# An antibody interface on holo-[acyl-carrier-protein] synthase

The starting design was an antibody Fv that sat against a largely helical face of holo-[acyl-carrier-protein] synthase from Hydrogenobaculum sp., mostly through its heavy chain. Nothing was tested experimentally, so all structures and effects on binding are model predictions.

Target sequence: MLGIDIIKNIRIAKALERFGYHFLNRVYTEYEINLCKMNVECLSGRFAAKEASIKAFSFLSIRRFSFRDFEVVKSKNGIPELRIKDAYINDFLKAQKLKPFISISHEKEFSVAVCYITKEERIC

Starting design: VH: QVQLVQSGAEVKKPGASVKVSCKAFGYIFTYHSIHWVRQAPGQGLEWVGWIFAHDGETNYAQKFQGRVTMTRDTSISTAYMELSRLRSDDTAVYYCARKAWEEGGIGIWGQGTMVTVSS VL: DIQMTQSPSSVSASVGDRVTIACRASESIDSWLNWYQQRPGKAPQLLIYAASKLASGVPSRFSGSGSGTDFTLTINSLQPEDFATYYCQQDEEDPLTFGGGTKLEIK

Here is the predicted structure of the unmutated complex.
Amino acid sequence: MLGIDIIKNIRIAKALERFGYHFLNRVYTEYEINLCKMNVECLSGRFAAKEASIKAFSFLSIRRFSFRDFEVVKSKNGIPELRIKDAYINDFLKAQKLKPFISISHEKEFSVAVCYITKEERIC
Amino acid sequence: QVQLVQSGAEVKKPGASVKVSCKAFGYIFTYHSIHWVRQAPGQGLEWVGWIFAHDGETNYAQKFQGRVTMTRDTSISTAYMELSRLRSDDTAVYYCARKAWEEGGIGIWGQGTMVTVSS
Amino acid sequence: DIQMTQSPSSVSASVGDRVTIACRASESIDSWLNWYQQRPGKAPQLLIYAASKLASGVPSRFSGSGSGTDFTLTINSLQPEDFATYYCQQDEEDPLTFGGGTKLEIK
Repeated sequence: MLGIDIIKNIRIAKALERFGYHFLNRVYTEYEINLCKMNVECLSGRFAAKEASIKAFSFLSIRRFSFRDFEVVKSKNGIPELRIKDAYINDFLKAQKLKPFISISHEKEFSVAVCYITKEERIC
Repeated sequence: QVQLVQSGAEVKKPGASVKVSCKAFGYIFTYHSIHWVRQAPGQGLEWVGWIFAHDGETNYAQKFQGRVTMTRDTSISTAYMELSRLRSDDTAVYYCARKAWEEGGIGIWGQGTMVTVSS
Repeated sequence: DIQMTQSPSSVSASVGDRVTIACRASESIDSWLNWYQQRPGKAPQLLIYAASKLASGVPSRFSGSGSGTDFTLTINSLQPEDFATYYCQQDEEDPLTFGGGTKLEIK
């Protein structure tokens, strides 16, 4: 199950300029806001990752997902990882032995992200 | 650091036009709007409008619709406000300003440009 | 348009006094209310944003409170540099609108 999204970083800048914290609070968790602060590239990458995740998770046919169902965290080694905020969805993934992965890339004007949900063959 | 520097004072006659410039320093000009706010002598603050520097999109207060034109030149990080068909009650200090995303609100102000309209 | 009504229009106070300035919006603006300080001959400076959050470098004697339609700026223990004009401004929607101002004068 695969989702991809690309966004122009300027779209995030425009959203911040127009809507400020209204935009931030609708899309991002407090963790993400504190991590990125007002860095447009950081926010854009996470926006793309959340969009990609919504697309990938739509294949599960459980319910509609929104931006705030997902949280992009930094692991101990600084790599972006996807956290699901809903305990039921986490339990569903464990029962189905499914694990989501994300990757984010930046270019000056763009952010791109992928979300890939695959069978977990090993549990560490 | 981050600052806005405006053009100098102007004296105009009724019916003329004025164009005030606002040069931006120390930030990514195209990521932000420039707001224009005026203040008549001894009076309060009045929002004129904004221009988004990247695409030139504008939003004007209805009072100024049809008389104000905001433009920008991204190659020199400069915004402009032109006000036409000037009246004596357009006499004011005109500020350009920018929102501070980190704090909300309008946190960065130019020094102001006095525009005097007299016959 | 959202109208902002500010009271009082002026206040006389002494150094060390506590001053309260009120601001009312014609419709709910949630917490999207900013306060500005303007000294004579100077541009306005952001003082408070989001109703209650201090802008960078603003002394803790300034505080803001309120939500919805009724907002308050409080200055505890006035200092000589606090004698200025104060404006509230709503940031909920365009057009951005300001209160009429409150001039704080030394007694």

Residues are numbered sequentially along each chain. Heavy-chain Trp101 lay against target Ala13, Leu16, Glu17, Met38 and Val40, and joined heavy-chain His32 and Ser33 in hydrogen bonding to Glu17. Heavy-chain Tyr31, Phe52 and His54 gathered around target Ile10, while acidic CDR-H2 residues paired with target Lys14 and Arg18. Light-chain Trp32 rested on target His22.

## The Tyr21 edge and the central helix

Round 1 combined heavy-chain E103Y with light-chain S31D/K53R, and predicted affinity increased slightly. None of these positions had made a steady contact before. Light-chain Asp31 now packed against and hydrogen bonded to target His22, and light-chain Arg53 did the same with target Tyr21, which heavy-chain Tyr103 only grazed. Both target rings carry polar groups, so polar partners plausibly suited them. This design became the current lead.

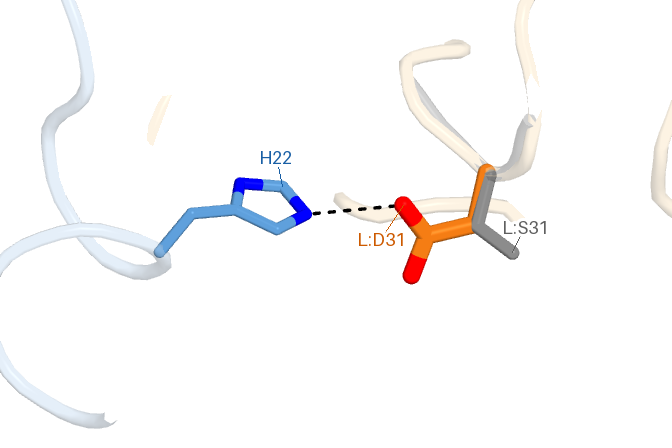
Light-chain S31D beside target His22, with the old side chain gray, the new one orange and the target blue. Each close-up shows one of several predicted models, with close polar atoms joined by dashes; the text follows the consensus of the predictions, so the two can differ.

In round 2, heavy-chain Y31I/S33N/W101I was predicted to diminish binding and was not kept. Heavy-chain Ile101 merely brushed target Met38, giving up the tryptophan's broad packing and hydrogen bonds. Heavy-chain Ile31 lost target Val40 and Glu41, whereas Asn33 preserved the backbone bond to target Glu17. The missing indole ring was the likeliest cause, though it was not tested alone.

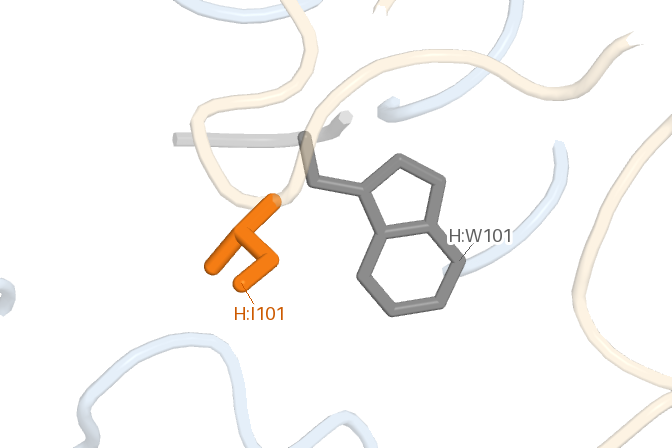
Heavy-chain W101I, with no target residue near enough to be drawn.

Round 3 introduced heavy-chain E102L and light-chain W32N/Y49W, and computed binding went down. Heavy-chain Leu102 extended its position's reach from target Met38 to Tyr21 and Leu24. However, light-chain Asn32 surrendered the tryptophan's packing against target Phe19 and His22, and light-chain Trp49 lost the tyrosine's contact with target Tyr21. These aromatic losses may have outweighed the new hydrophobic contacts, and the current lead stood.

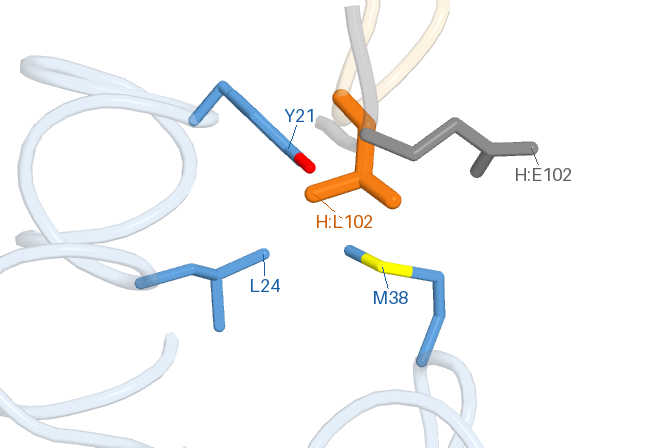
Heavy-chain E102L with target Tyr21, Leu24 and Met38.

## Around Arg18 and Met38

With heavy-chain Y31N/E102Q and light-chain E92L in round 4, predicted affinity increased. Light-chain Leu92 made a backbone hydrogen bond to target Arg18, where glutamate had found no steady partner. Heavy-chain Gln102 stayed against target Met38, while heavy-chain Asn31 exchanged the tyrosine's packing and its bond to target Glu41 for glancing contacts. Removing two negative charges may have helped, but this mixture of gains and losses offered no clear explanation. All three replacements entered the current lead.

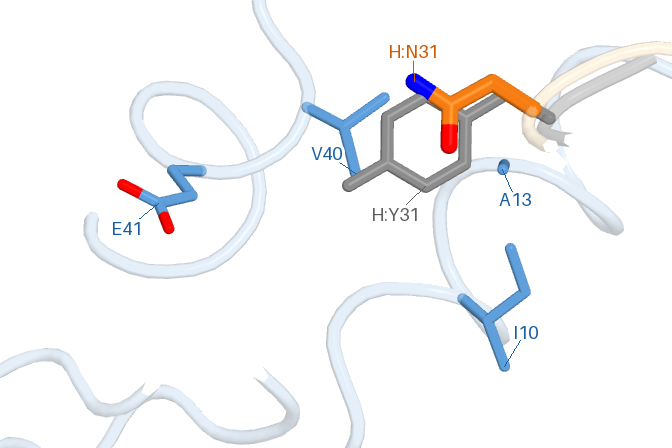
Heavy-chain Y31N with target Ile10, Ala13, Val40 and Glu41.

Round 5 tried heavy-chain T30M/W101N with light-chain R53W; computed binding fell sharply, and the variant was dropped. Heavy-chain Asn101, small and polar, no longer covered the target surface between Ala13 and Val40. Light-chain Trp53 lost both of the arginine's interactions with target Tyr21, while heavy-chain Met30, like threonine, only skimmed target Ile10. Weakening two separate patches at once could account for the size of the fall.

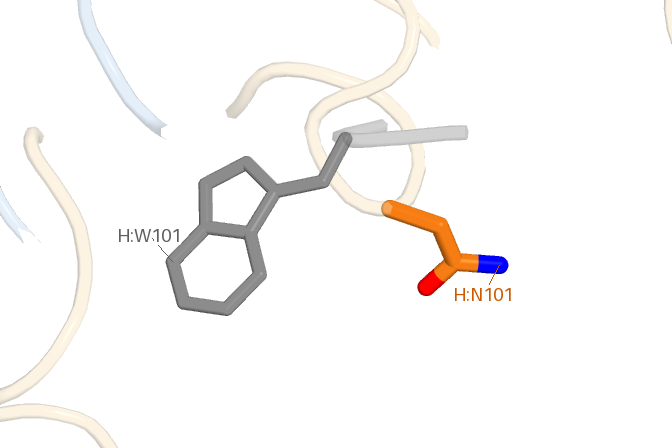
Heavy-chain W101N, without any target residue in drawing range.

Heavy-chain Q102V and light-chain R53V/L92Y, in round 6, were predicted to diminish binding greatly and were discarded. Heavy-chain Val102 still met target Met38, and light-chain Tyr92 kept the backbone bond to target Arg18. Light-chain Val53, however, made no lasting contact with target Tyr21, and the bond from light-chain Asp31 to target His22 disappeared. A short, nonpolar side chain probably could not substitute for arginine's reach and hydrogen bond donors.

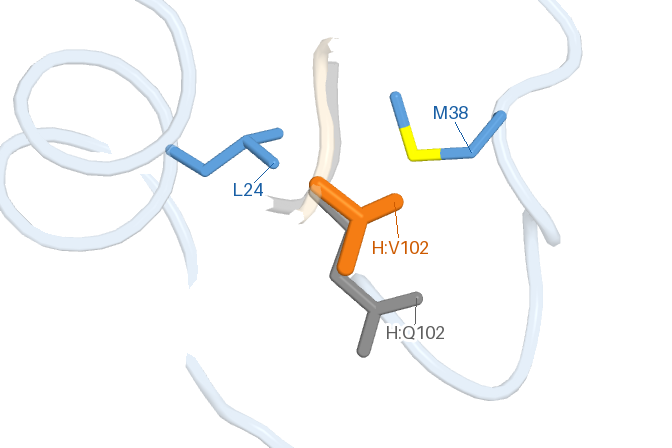
Heavy-chain Q102V near target Leu24 and Met38.

## The Ile10 flank and Glu17

Round 7 brought heavy-chain S33A/H54Y and light-chain L92Y, which left predicted affinity essentially unchanged. Heavy-chain Ala33 retained the backbone bond to target Glu17 but lacked the hydroxyl for a second bond. Heavy-chain Tyr54 stayed on target Ile10 and added a bond to Glu109, while light-chain Tyr92 lost hold of target Arg18. The changes may have cancelled out, and the current lead was retained.

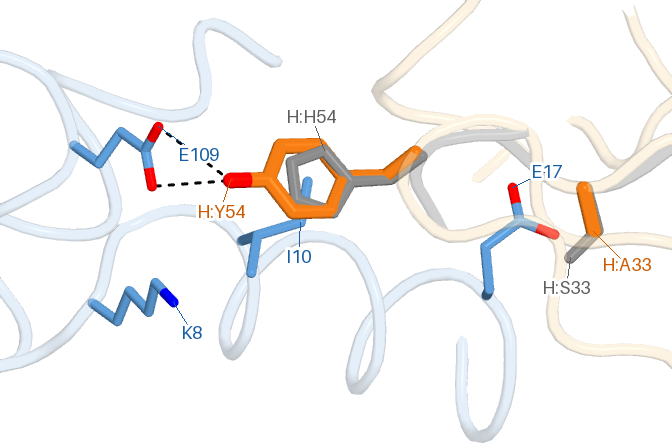
Heavy-chain S33A/H54Y with target Lys8, Ile10, Glu17 and Glu109.

After heavy-chain S33A/A53L and light-chain L92D in round 8, predicted affinity decreased, so none was kept. Heavy-chain Ala33 held only its backbone bond to target Glu17, this time losing the packing too. Heavy-chain Leu53 added bulk without engaging the target. Light-chain Asp92 maintained the backbone bond to target Arg18 but formed no salt bridge, so its charge may have carried a desolvation cost with little return.

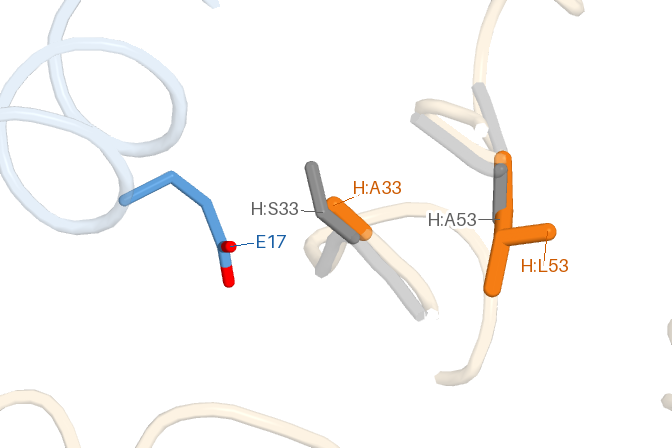
Heavy-chain S33A/A53L with target Glu17.

Round 9 paired heavy-chain H54Y/Y103L with light-chain L92Q, and computed binding went down, leaving the current lead in place. Heavy-chain Tyr54 again reached target Glu109, and heavy-chain Leu103 remained as peripheral as the tyrosine. Light-chain Gln92 lost the backbone bond to target Arg18, and bonds from heavy-chain Ser33 to target Glu17 and light-chain Asp31 to target His22 also lapsed. The added bond apparently did not offset these losses.

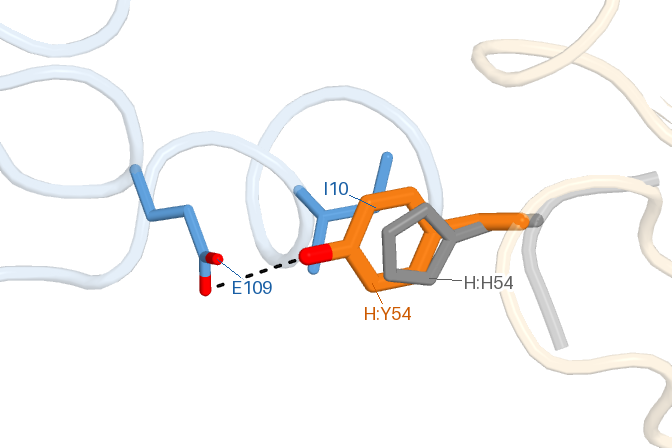
Heavy-chain H54Y beside target Ile10 and Glu109.

In round 10, heavy-chain K99I with light-chain D91N/E93K was predicted to boost binding slightly. Heavy-chain Ile99 gave up the lysine's hydrogen bond to the backbone of target Glu17, and both light-chain positions touched target Arg18 only lightly, before and after. The contacts did not explain the gain. All three replacements were carried forward in the current lead.

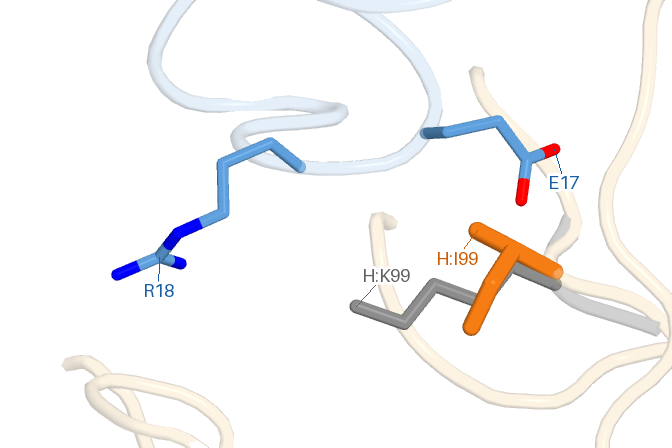
Heavy-chain K99I near target Glu17 and Arg18.

## CDR-H3 and the neighbouring light-chain loops

Round 11 tested heavy-chain H54N/Q102E and light-chain R53K; computed binding held about level, and the current lead stayed. Heavy-chain Asn54 took over the histidine's packing against target Ile10, and heavy-chain Glu102 was as marginal as the glutamine had become. Light-chain Lys53 lay against target Tyr21 without the hydrogen bond, suggesting that a long, positively charged side chain mattered more there than the bond itself.

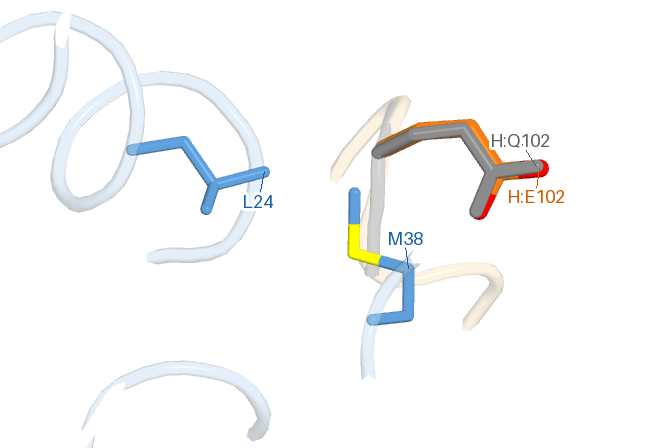
Heavy-chain Q102E with target Leu24 and Met38.

Heavy-chain Y103V and light-chain D31N/W32L followed in round 12, where predicted affinity decreased steeply. The complex could not be modelled reliably, so the new contacts were unknown. In the current lead, which was kept, both light-chain residues engaged target His22, and altering them together may have undermined that edge of the interface.

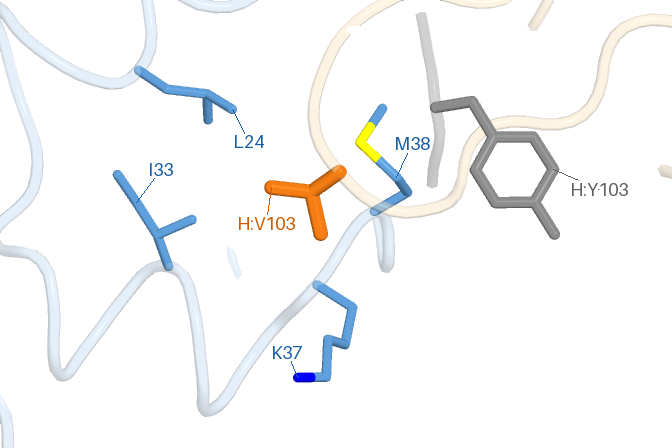
Heavy-chain Y103V with target Leu24, Ile33, Lys37 and Met38.

For round 13, heavy-chain N31I and light-chain W32L/L92S sent computed binding far down and were set aside. Light-chain Leu32 lost target Phe19 and His22, and neighbouring light-chain Asp31 also released His22. Light-chain Ser92 lacked the backbone bond to target Arg18. Heavy-chain Ile31 packed against target Ile10, and light-chain Asp94 gained a salt bridge to target Arg18, evidently without compensating. Together with rounds 3 and 12, this pointed to a need for a broad ring at light-chain position 32.

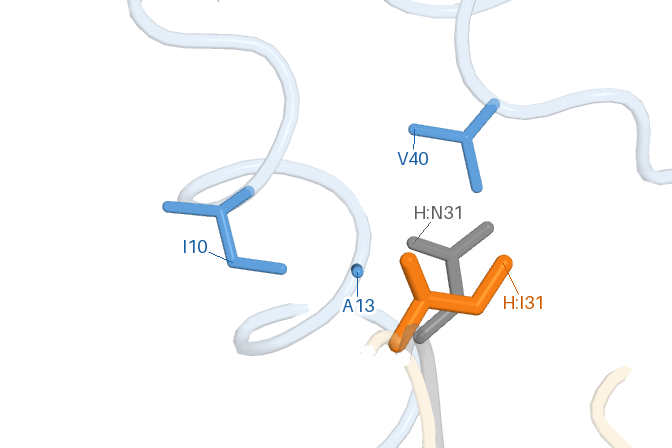
Heavy-chain N31I with target Ile10, Ala13 and Val40.

In round 14, heavy-chain H54W/W101Y/Y103T was predicted to diminish binding severely. Heavy-chain Trp54 and Thr103 made much the same contacts as their predecessors. Heavy-chain Tyr101 kept most of the tryptophan's packing and its backbone bond to target Tyr21, but lost target Ala13 and the hydrogen bond to Glu17. Bonds made by heavy-chain Ser33 and light-chain Leu92 also disappeared. Even another aromatic seemed a poor match for the indole's shape and NH donor, although the accompanying replacements may have contributed.

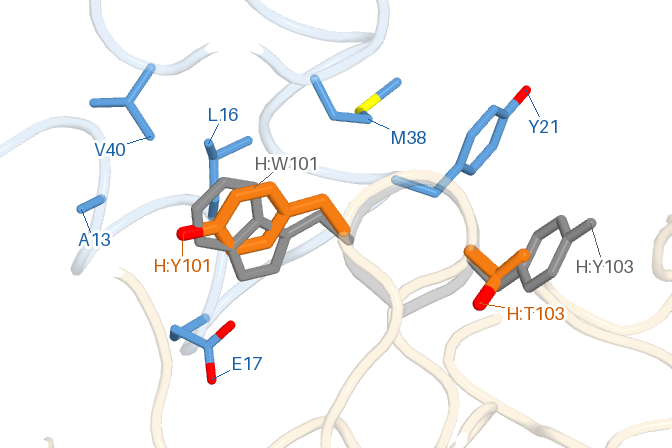
Heavy-chain W101Y/Y103T with target Ala13, Leu16, Glu17, Tyr21, Met38 and Val40.

## The interface as a whole

The best design was the one from round 10, with a confidently modelled interface and far higher predicted affinity than the start. It carried heavy-chain Y31N/K99I/E102Q/E103Y and light-chain S31D/K53R/D91N/E92L/E93K.

Final design: VH: QVQLVQSGAEVKKPGASVKVSCKAFGYIFTNHSIHWVRQAPGQGLEWVGWIFAHDGETNYAQKFQGRVTMTRDTSISTAYMELSRLRSDDTAVYYCARIAWQYGGIGIWGQGTMVTVSS VL: DIQMTQSPSSVSASVGDRVTIACRASESIDDWLNWYQQRPGKAPQLLIYAASRLASGVPSRFSGSGSGTDFTLTINSLQPEDFATYYCQQNLKDPLTFGGGTKLEIK

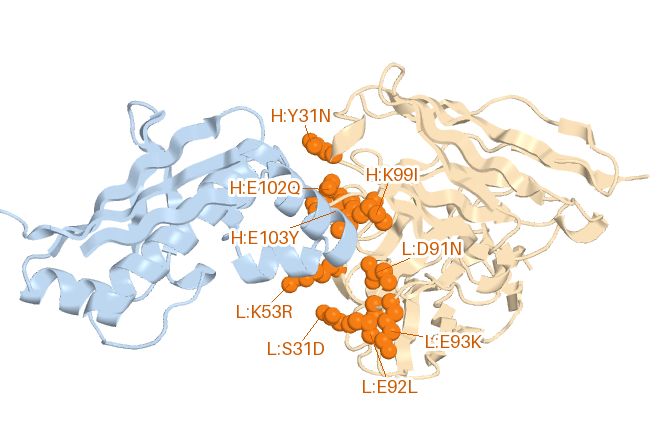
The final complex, with the target pale blue, the binder pale orange and side chains that differ from the start as orange spheres.

Since replacements always came in groups, preferences at single positions remain inferences. The predictions favored two tryptophans: heavy-chain Trp101 across target Ala13, Leu16, Glu17, Met38 and Val40, and light-chain Trp32 against target Phe19 and His22. Around these, they favored a long basic residue at light-chain position 53 for target Tyr21 and an acceptor such as light-chain Asp31 for target His22. Heavy-chain His32 and Ser33 supplied hydrogen bonds to target Glu17, while heavy-chain Phe52 covered the helix and heavy-chain Glu57 paired with target Lys14.

Heavy-chain positions 54 and 102 appeared more tolerant, and leucine was a reasonable choice at light-chain position 92, whose contact ran through the backbone. The predictions argued against shrinking either tryptophan, placing a hydrophobic residue at light-chain position 53, or trading these central contacts for extra packing at the rim.